The target is a TRAM domain-containing protein from Natrialba, and the sequence shown may be a single domain of it.

Target sequence: MTAIRDELAIAVGVGDRFCVEVAQCEGTLVATHPREGSPLDIAVVEGIDQLEGVPATPVEVEIEPRIVEDYVVGRLVAVDCSTPDLP

The starting binder is a helical miniprotein of 94 residues: SAAEELDAAIEEEAEREANANGGTLSSKAFQRVFLIKVLRAPNIERFSLSEVIRRFAVVARRALRRYGRRRARFPRSTFRDFRRFLLRHRRRHQ

Here is the predicted structure of the unmutated complex.
């Protein structure tokens, strides 16, 4: 049964989208996980080809089922997430 | 056993993390180590969620007693925080 892996993925937000502020940390875009109590923060390392620098406003990120170092991987979905509304 | 192997893998990583942080391990750092090891464990599918929470309680007690700054017998807040994190968000998807 795959239930435990699915349960853990749900807990960290895999497949969900979040509006997050990003900052560069040692060459990687990172964001604090918006879910209260999450032990893992987000590394935004996918879909970032469209960025020309560190975004100054929150971006929309979807959580992927993959870990790099101490982060869960996020995929950039949109660069203009200014509210919790999705496009 | 599978439980003993999981516990040992987590304890090894907790020690590695503590050594990287001057010999100490915070509650959040332990929670992070635990979650990453469980998500990456090839045999985790043998465990129920209840069993994972039980393994957390066992390993957290050992690791934080050894590497934590406090001399707590059981890290009640660490266990409560992690269990709450795992269970709180299930409602959104069920």
């Amino acid at each position: 049964m795959t239930a435990i892996r699915d349960e853990l993925a749900i807990a960290v937000g895999v497949g969900d989208r979040f509006c997050v502020e990003v900052a560069q940390c040692e060459g990687t875009l990172v964001a604090t996980h918006p879910r209260e109590g999450s032990p893992l923060d987000i590394a935004v390392v996918e879909g970032i080809d469209q960025l020309e620098g560190v975004p100054a406003t929150p971006v929309e990120v979807e959580i992927e089922p993959r870990i790099v170092e101490d982060y869960v991987v996020g995929r950039l979905v949109a660069v203009d997430c200014s509210t919790p509304d999705l496009p | 056993s599978a439980a003993e192997e999981l516990d040992a893998a987590i304890e090894e990583e907790a020690e590695r993390e503590a050594n990287a942080n001057g010999g100490t391990l915070s509650s959040k750092a332990f929670q992070r180590v635990f979650l990453i090891k469980v998500l990456r464990a090839p045999n985790i599918e043998r465990f129920s969620l209840s069993e994972v929470i039980r393994r957390f309680a066992v390993v957290a007690r050992r690791a934080l007693r050894r590497y934590g700054r406090r001399r707590a017998r059981f890290p009640r807040s660490t266990f409560r925080d992690f269990r709450r994190f795992l269970l709180r968000h299930r409602r959104r998807h069920q």

The site on the target comprises a helical stretch from I4 to V12, a loop from R35 to D41, and a strand with flanking loops from P65 to D70. All structures and binding effects here are inferred by computation, not observed in experiments. Each trial edits the baseline, meaning the best design so far, and edit names always refer to the binder.

## Trial 1: R90D

Problem: Binder R90, in the loop after helix 4, forms a salt bridge with target E7. Is R90D bad news for predicted binding?

Solution: Yes, predicted binding is weaker, and the baseline stands. D90 finds no stable partner, and binder H89 loses target R35. Reversing the charge probably turns attraction to the acidic target residue into repulsion.

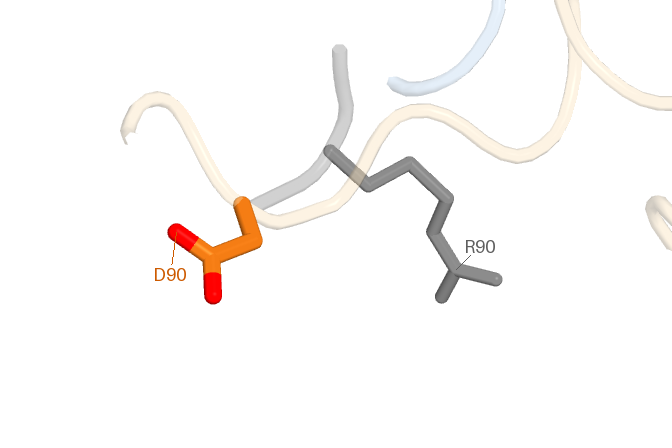
R90D, with the old binder laid onto the new pose and no target residue near enough to draw; close-ups show old side chains in gray, new ones in orange and target residues in blue. In every panel, a dashed line is a polar contact in that particular model; the text follows the consensus of the predictions, so the two can differ.

## Trial 2: L39W

Problem: Binder L39, in helix 2, packs against target L8 and I67, and its backbone hydrogen-bonds to target R5. Does L39W gain or lose predicted affinity?

Solution: It gains predicted affinity and becomes the baseline. W39 keeps those contacts and also lies against target R5, A9, V12 and P65. The broad indole ring likely fills a mostly nonpolar hollow that leucine only partly occupies. Elsewhere, a salt bridge forms between binder K28 and target D41, while binder R88 loses its bridge to target E36 and binder E45 leaves target T2.

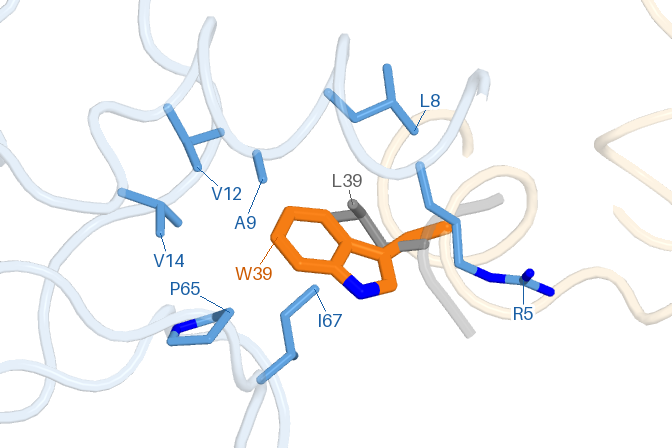
L39W among target R5, L8, A9, V12, V14, P65 and I67.

## Trial 3: H89Y

Problem: Binder H89, just past helix 4, now rests on target I10. Does H89Y show enhanced predicted affinity over the baseline?

Solution: Yes, predicted affinity is enhanced, and the edit is carried forward. Y89 packs against target R35 instead. An aromatic face is a good partner for arginine's long chain and flat, charged tip, which may explain the gain.

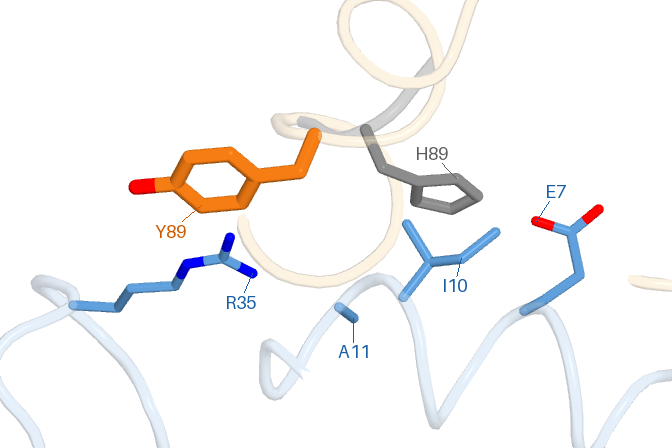
H89Y with target E7, I10, A11 and R35.

## Trial 4: H93R

Problem: Binder H93, near the chain's end, touches target I10. Would H93R be worth keeping for predicted binding?

Solution: Not especially; predicted binding barely changes, so the baseline stays. R93 makes no lasting contact, which suggests that the histidine's contact at this peripheral position contributes little.

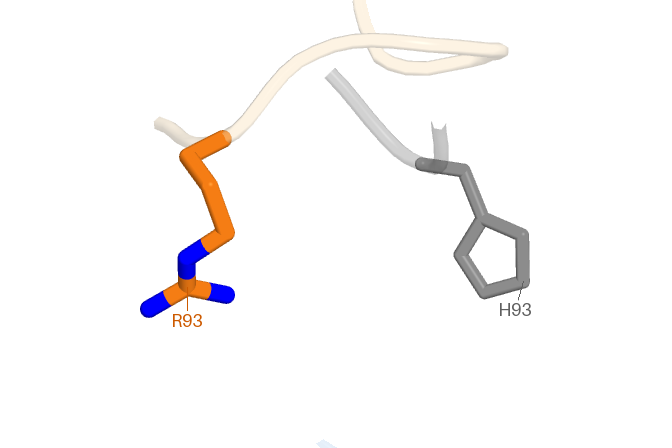
H93R, with the old binder laid onto the new pose and no target residue within drawing range.

## Trial 5: R88Q

Problem: Binder R88, in helix 4, only grazes target E36 in this baseline. Does R88Q undermine what the baseline does well in the model?

Solution: No, its predicted binding keeps pace, though the edit is not adopted. Q88 has no steady hold on the target. The arginine's contact is already marginal, so there is probably little to lose.

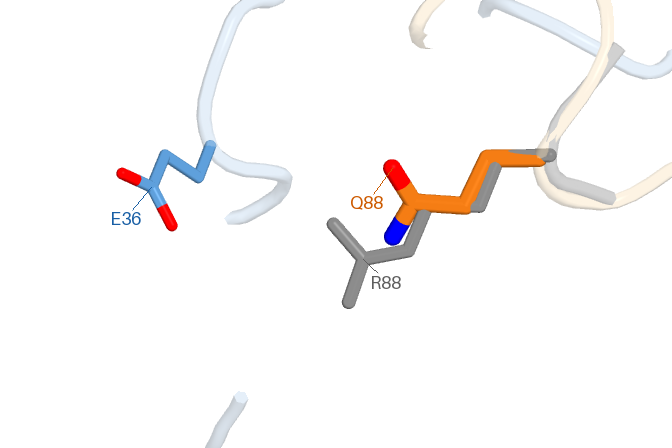
R88Q beside target E36.

## Trial 6: R40H

Problem: Binder R40, in helix 2, packs against target I67 and hydrogen-bonds to its backbone. May I ask whether R40H is bad news for predicted binding?

Solution: It is neither good nor bad in the prediction, and R40 stays. H40 only brushes target R5 and I67, while binder I36 loses target I67 and binder W39 loses target V12. The contacts do not explain why these losses cost so little.

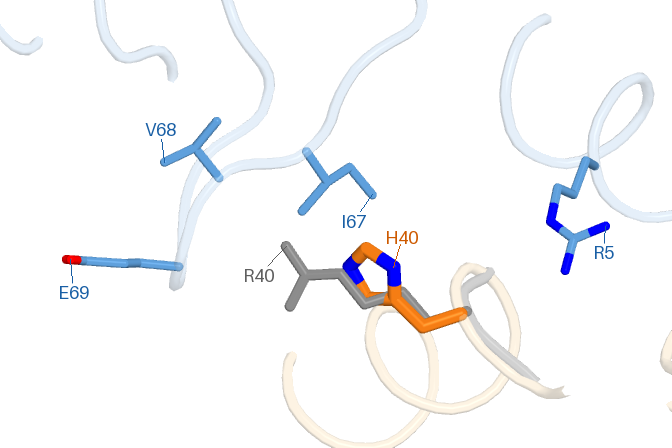
R40H near target R5, I67, V68 and E69.

## Trial 7: F85N

Problem: Binder F85, in helix 4, lies across target A11, V12, G37, S38 and P39. Does F85N gain or lose predicted affinity?

Solution: It loses a great deal of predicted affinity and is dropped. N85 reaches only target G37, and binder R32, I36 and W39 lose target P39, D70 and V12, respectively. A small polar amide probably cannot replace a ring that spans the target's helix and loop.

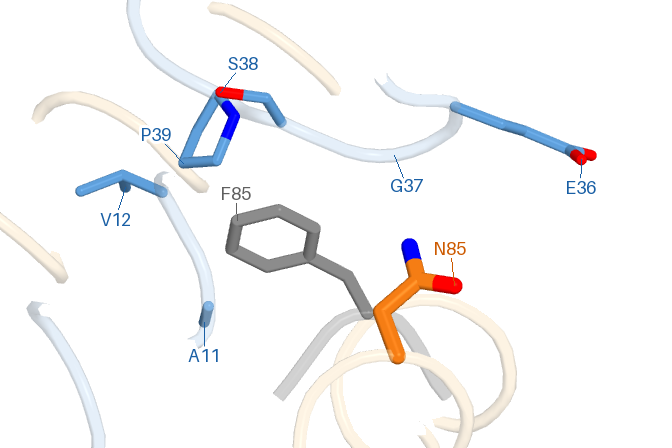
F85N with target A11, V12 and E36 through P39.

## Trial 8: E45K+L49Q+Y89L

Problem: Binder E45, in the loop after helix 2, touches target A3 and forms a salt bridge with target R5. Binder L49, in helix 3, packs against target I4 and E7, and binder Y89 against target R35. Does E45K+L49Q+Y89L enhance predicted affinity?

Solution: No, predicted affinity is sharply diminished, and the baseline stands. The model cannot place this binder reliably. A positive charge facing target R5, a polar group beside target I4 and the loss of an aromatic ring could each hurt, but their effects cannot be separated.

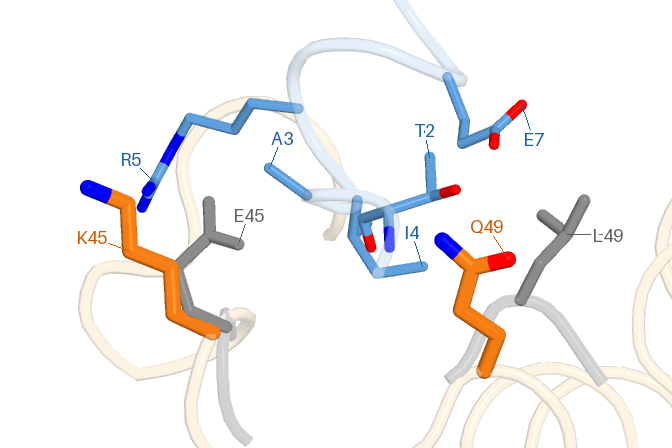
L49Q and E45K, with the variant laid onto the earlier design's pose, near target T2, A3, I4, R5 and E7.

## Trial 9: I36H

Problem: Binder I36, in helix 2, nestles against target L40, I67 and D70. Would I36H be worth keeping for predicted binding?

Solution: No, predicted binding declines steeply. H36 merely skims target E69. Binder R40 stops packing against target I67 and binder E45 loses its salt bridge to target R5, although binder I44 and E45 pick up target T2. The flat, polar imidazole seems a poor match for the aliphatic patch formed by target L40 and I67.

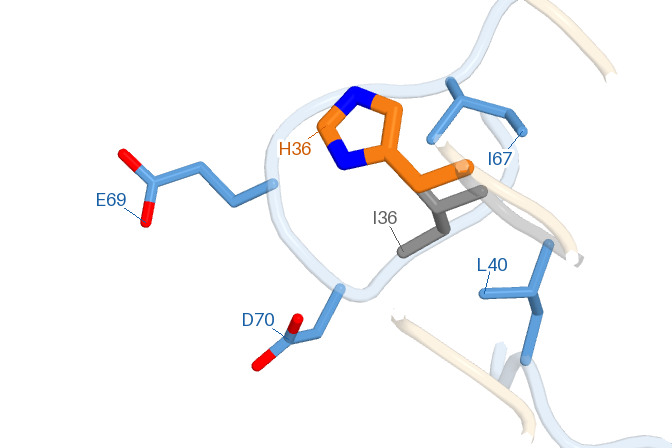
I36H with target L40, I67, E69 and D70.

## Trial 10: V58I+A63L+F85Y

Problem: Binder V58 and A63, in helix 3, make no consistent target contact, while binder F85 covers target A11, V12 and G37 through P39. Does V58I+A63L+F85Y undermine the baseline's predicted binding?

Solution: No, it builds on it, with better predicted binding, and all three edits enter the baseline. Y85 hydrogen-bonds to the backbone of target A11 and keeps the ring's packing except with target V12. I58 and L63 still make no consistent contact. Binder E45 gains packing against target R5, and binder R40 loses packing against target I67. The new hydrogen bond may help, as may changes within the binder's fold, but no edit can be credited alone.

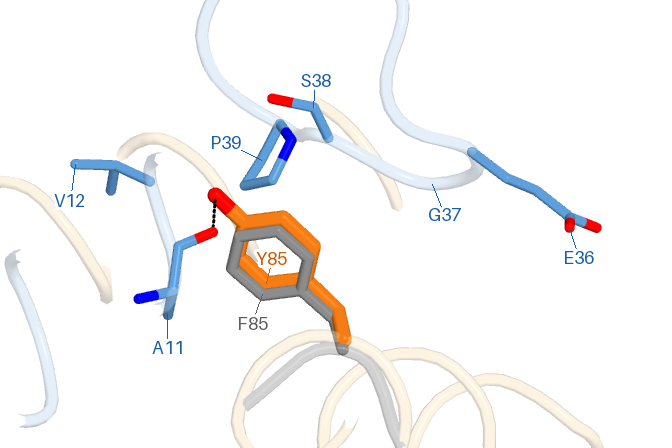
F85Y with target A11, V12 and E36 through P39.

## Trial 11: L35S

Problem: Binder L35, in helix 2, sits against target P39 and L40. Is L35S bad news for predicted binding?

Solution: Yes, the prediction is very bad news, and L35 stays. No dependable bound arrangement emerges, so new contacts cannot be read. Small, polar serine probably leaves a gap where leucine fits against nonpolar target side chains.

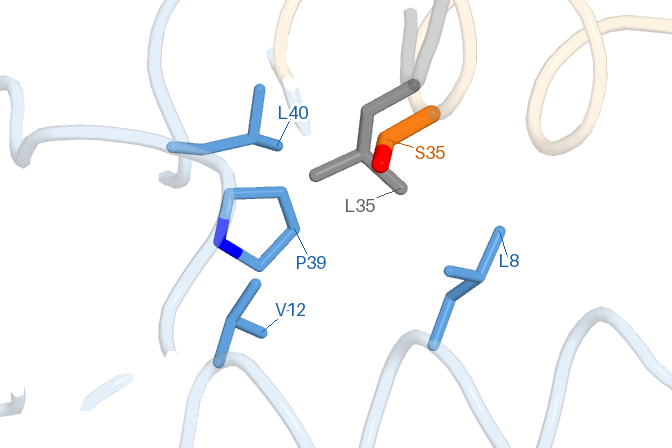
L35S with target L8, V12, P39 and L40.

## Trial 12: L35Y

Problem: The baseline again has binder L35 against target P39 and L40. Does L35Y gain or lose predicted affinity?

Solution: It loses predicted affinity by a wide margin and is set aside. Y35 keeps both contacts, reaches target L8 and V12, and hydrogen-bonds to the backbone of target L8. However, binder Q31 and R32 lose target P39, and binder E45 stops packing against target R5. The bulky ring may pry its neighbors away. Together with the serine result, this suggests a space that suits a medium-sized nonpolar side chain.

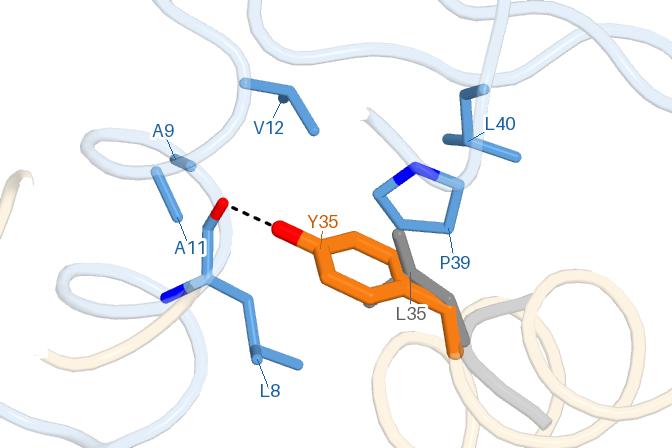
L35Y among target L8, A9, A11, V12, P39 and L40.

## Trial 13: Y85Q

Problem: Binder Y85 hydrogen-bonds to the backbone of target A11 and packs against target A11 and G37 through P39. Does Y85Q show enhanced predicted affinity?

Solution: No, predicted affinity is greatly diminished, so Y85 remains. Q85 hardly reaches target G37. Binder Y89 gains target I10, but binder Q31, W39 and E45 lose packing against target P39, V12 and R5, respectively. Both amides fare poorly where phenylalanine and tyrosine serve, so the ring itself appears to matter.

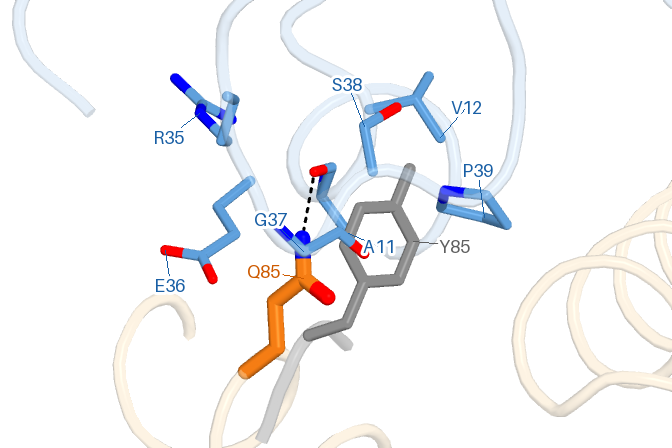
Y85Q with target A11, V12 and R35 through P39.

## Trial 14: K28S

Problem: Binder K28, in helix 2, leans on target P39. Would K28S be worth keeping for predicted binding?

Solution: Not especially; predicted binding is about the same, and the baseline is unchanged. S28 has no regular target contact, but binder F82 now packs against target P39, perhaps making up for the lysine.

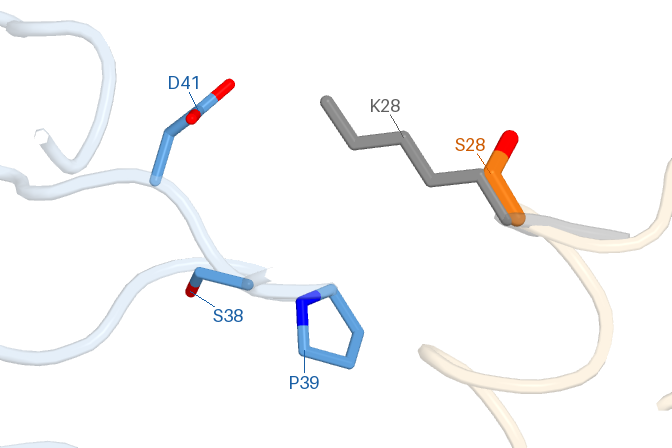
K28S near target S38, P39 and D41.

## Trial 15: R40I+P42R+I44L

Problem: Binder R40 hydrogen-bonds to the backbone of target I67. In the following loop, binder P42 grazes target R5 and binder I44 packs against target I4 and R5. Does R40I+P42R+I44L undermine the baseline's predicted binding?

Solution: Yes, it severely undermines predicted binding and is discarded. The binder's placement becomes uncertain. Replacing proline may loosen the loop while bringing a positive charge near target R5, and leucine may fit differently from isoleucine. R40H shows that the arginine can be replaced, but does not tell us whether isoleucine suits that position, so the cause remains open.

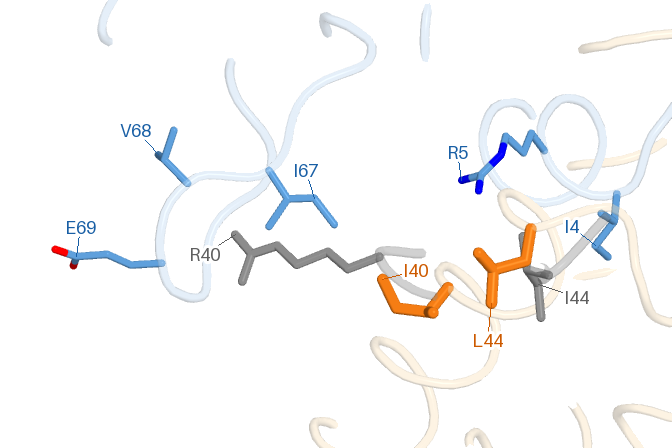
R40I and I44L, with the variant laid onto the earlier design's pose, near target I4, R5, I67, V68 and E69.

## Trial 16: A41Q

Problem: Binder A41, just after helix 2, hydrogen-bonds through its backbone to target R5. Is A41Q bad news for predicted binding?

Solution: No, it is predicted to be neither good nor bad, and A41 stays. Q41 makes the same bond. Because that bond uses the main chain, the side chain probably matters little.

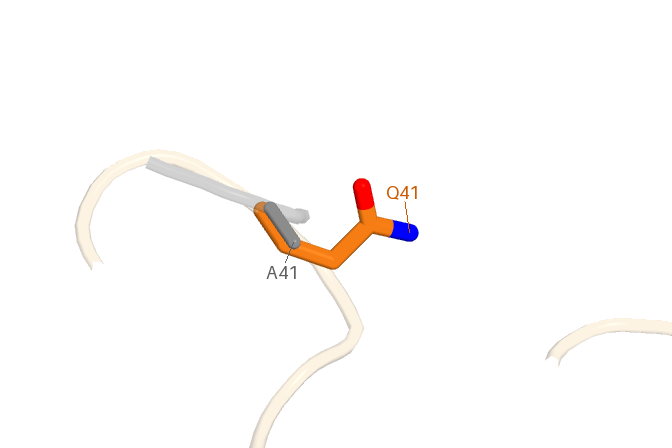
A41Q, with no target residue close enough to be drawn.

## Trial 17: I36L

Problem: Binder I36 still packs against target L40, I67 and D70. Does I36L gain or lose predicted affinity?

Solution: Neither; predicted affinity is conserved, and the baseline holds. L36 touches the same residues, while the hydrogen bond from binder R40 moves from the backbone of target I67 to that of target E69. Unlike histidine, leucine preserves isoleucine's size and oily character, which is likely what this patch needs.

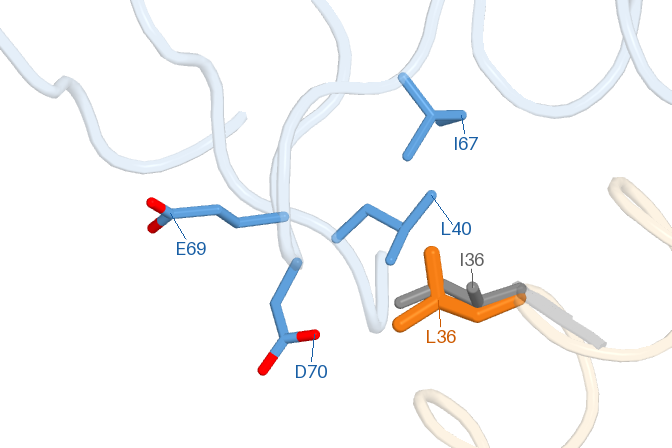
I36L with target L40, I67, E69 and D70.

## Trial 18: V38W

Problem: Binder V38, in helix 2, packs against target L8. Does V38W show enhanced predicted affinity?

Solution: No, predicted affinity is comparable, and V38 is retained. W38 makes only glancing contact with target R5 and L8. Unlike the tryptophan at binder position 39, this one apparently finds no hollow to fill.

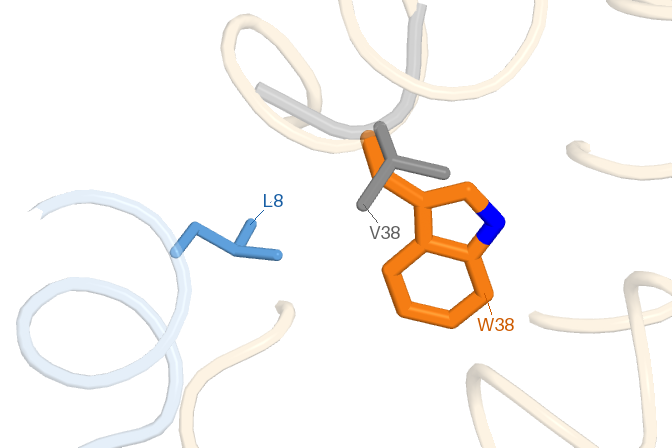
V38W beside target L8.

## Trial 19: R32E+I36M+R88K

Problem: Binder R32, in helix 2, packs against target P39, L40 and D70, and binder I36 against target L40, I67 and D70. Binder R88 has a salt bridge with target E36 in this baseline. Would R32E+I36M+R88K be worth keeping for predicted binding?

Solution: No, predicted binding declines heavily, and the model settles on no trustworthy complex. Repulsion between binder E32 and target D70 is a plausible cause, since the other edits preserve nonpolar character and positive charge, respectively. None is tested alone, however.

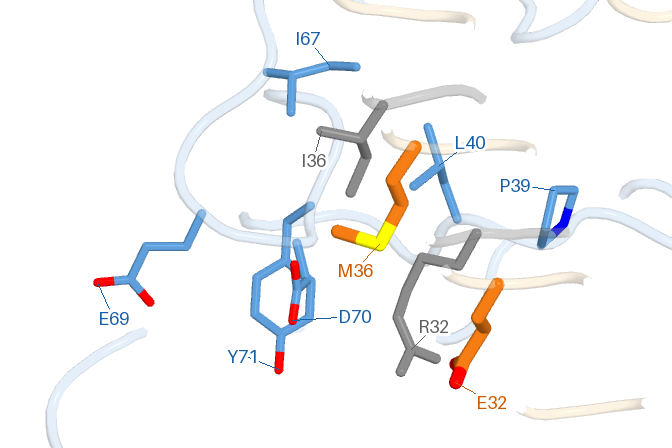
I36M and R32E, with the variant laid onto the earlier design's pose, near target P39, L40, I67, E69, D70 and Y71.

## The resulting design

The best design overall comes from trial 10 and carries L39W+V58I+A63L+F85Y+H89Y. Its predicted binding is far better than the start's, and its interface is modelled with confidence.

Final sequence: SAAEELDAAIEEEAEREANANGGTLSSKAFQRVFLIKVWRAPNIERFSLSEVIRRFAIVARRLLRRYGRRRARFPRSTFRDFRRYLLRYRRRHQ

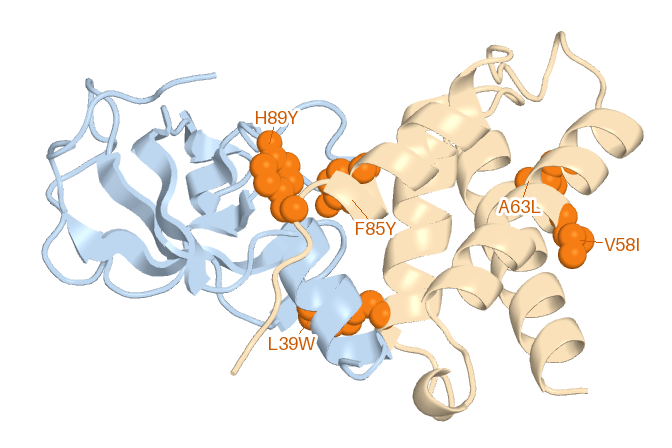
The whole final complex, with the target pale blue, the binder pale orange and side chains that differ from the start as orange spheres.

## What this target wants

The predictions favor a closely fitted nonpolar core on binder helix 2. They prefer tryptophan at position 39, against target L8, A9, V12, P65 and I67, leucine at 35, against target P39 and L40, and isoleucine or leucine at 36, against target L40 and I67. They also favor an aromatic ring at binder 85, between target A11 and the G37 to P39 loop, tyrosine at 89 against target R35, and arginine at 90 opposite target E7.

Binder R32 near target D70, E45 against target R5, and I44 and L49 against target I4 seem prudent to keep, although they are changed only in groups. Binder positions 28, 38, 40, 41, 88 and 93 each tolerate the single edit tried, without predicted benefit.

The predictions argue against amides at binder 85, histidine at 36, aspartate at 90, and either serine or tyrosine at 35. They favor added bulk only where the target appears to have room, since extra contacts can accompany weaker predicted binding when neighboring ones are lost.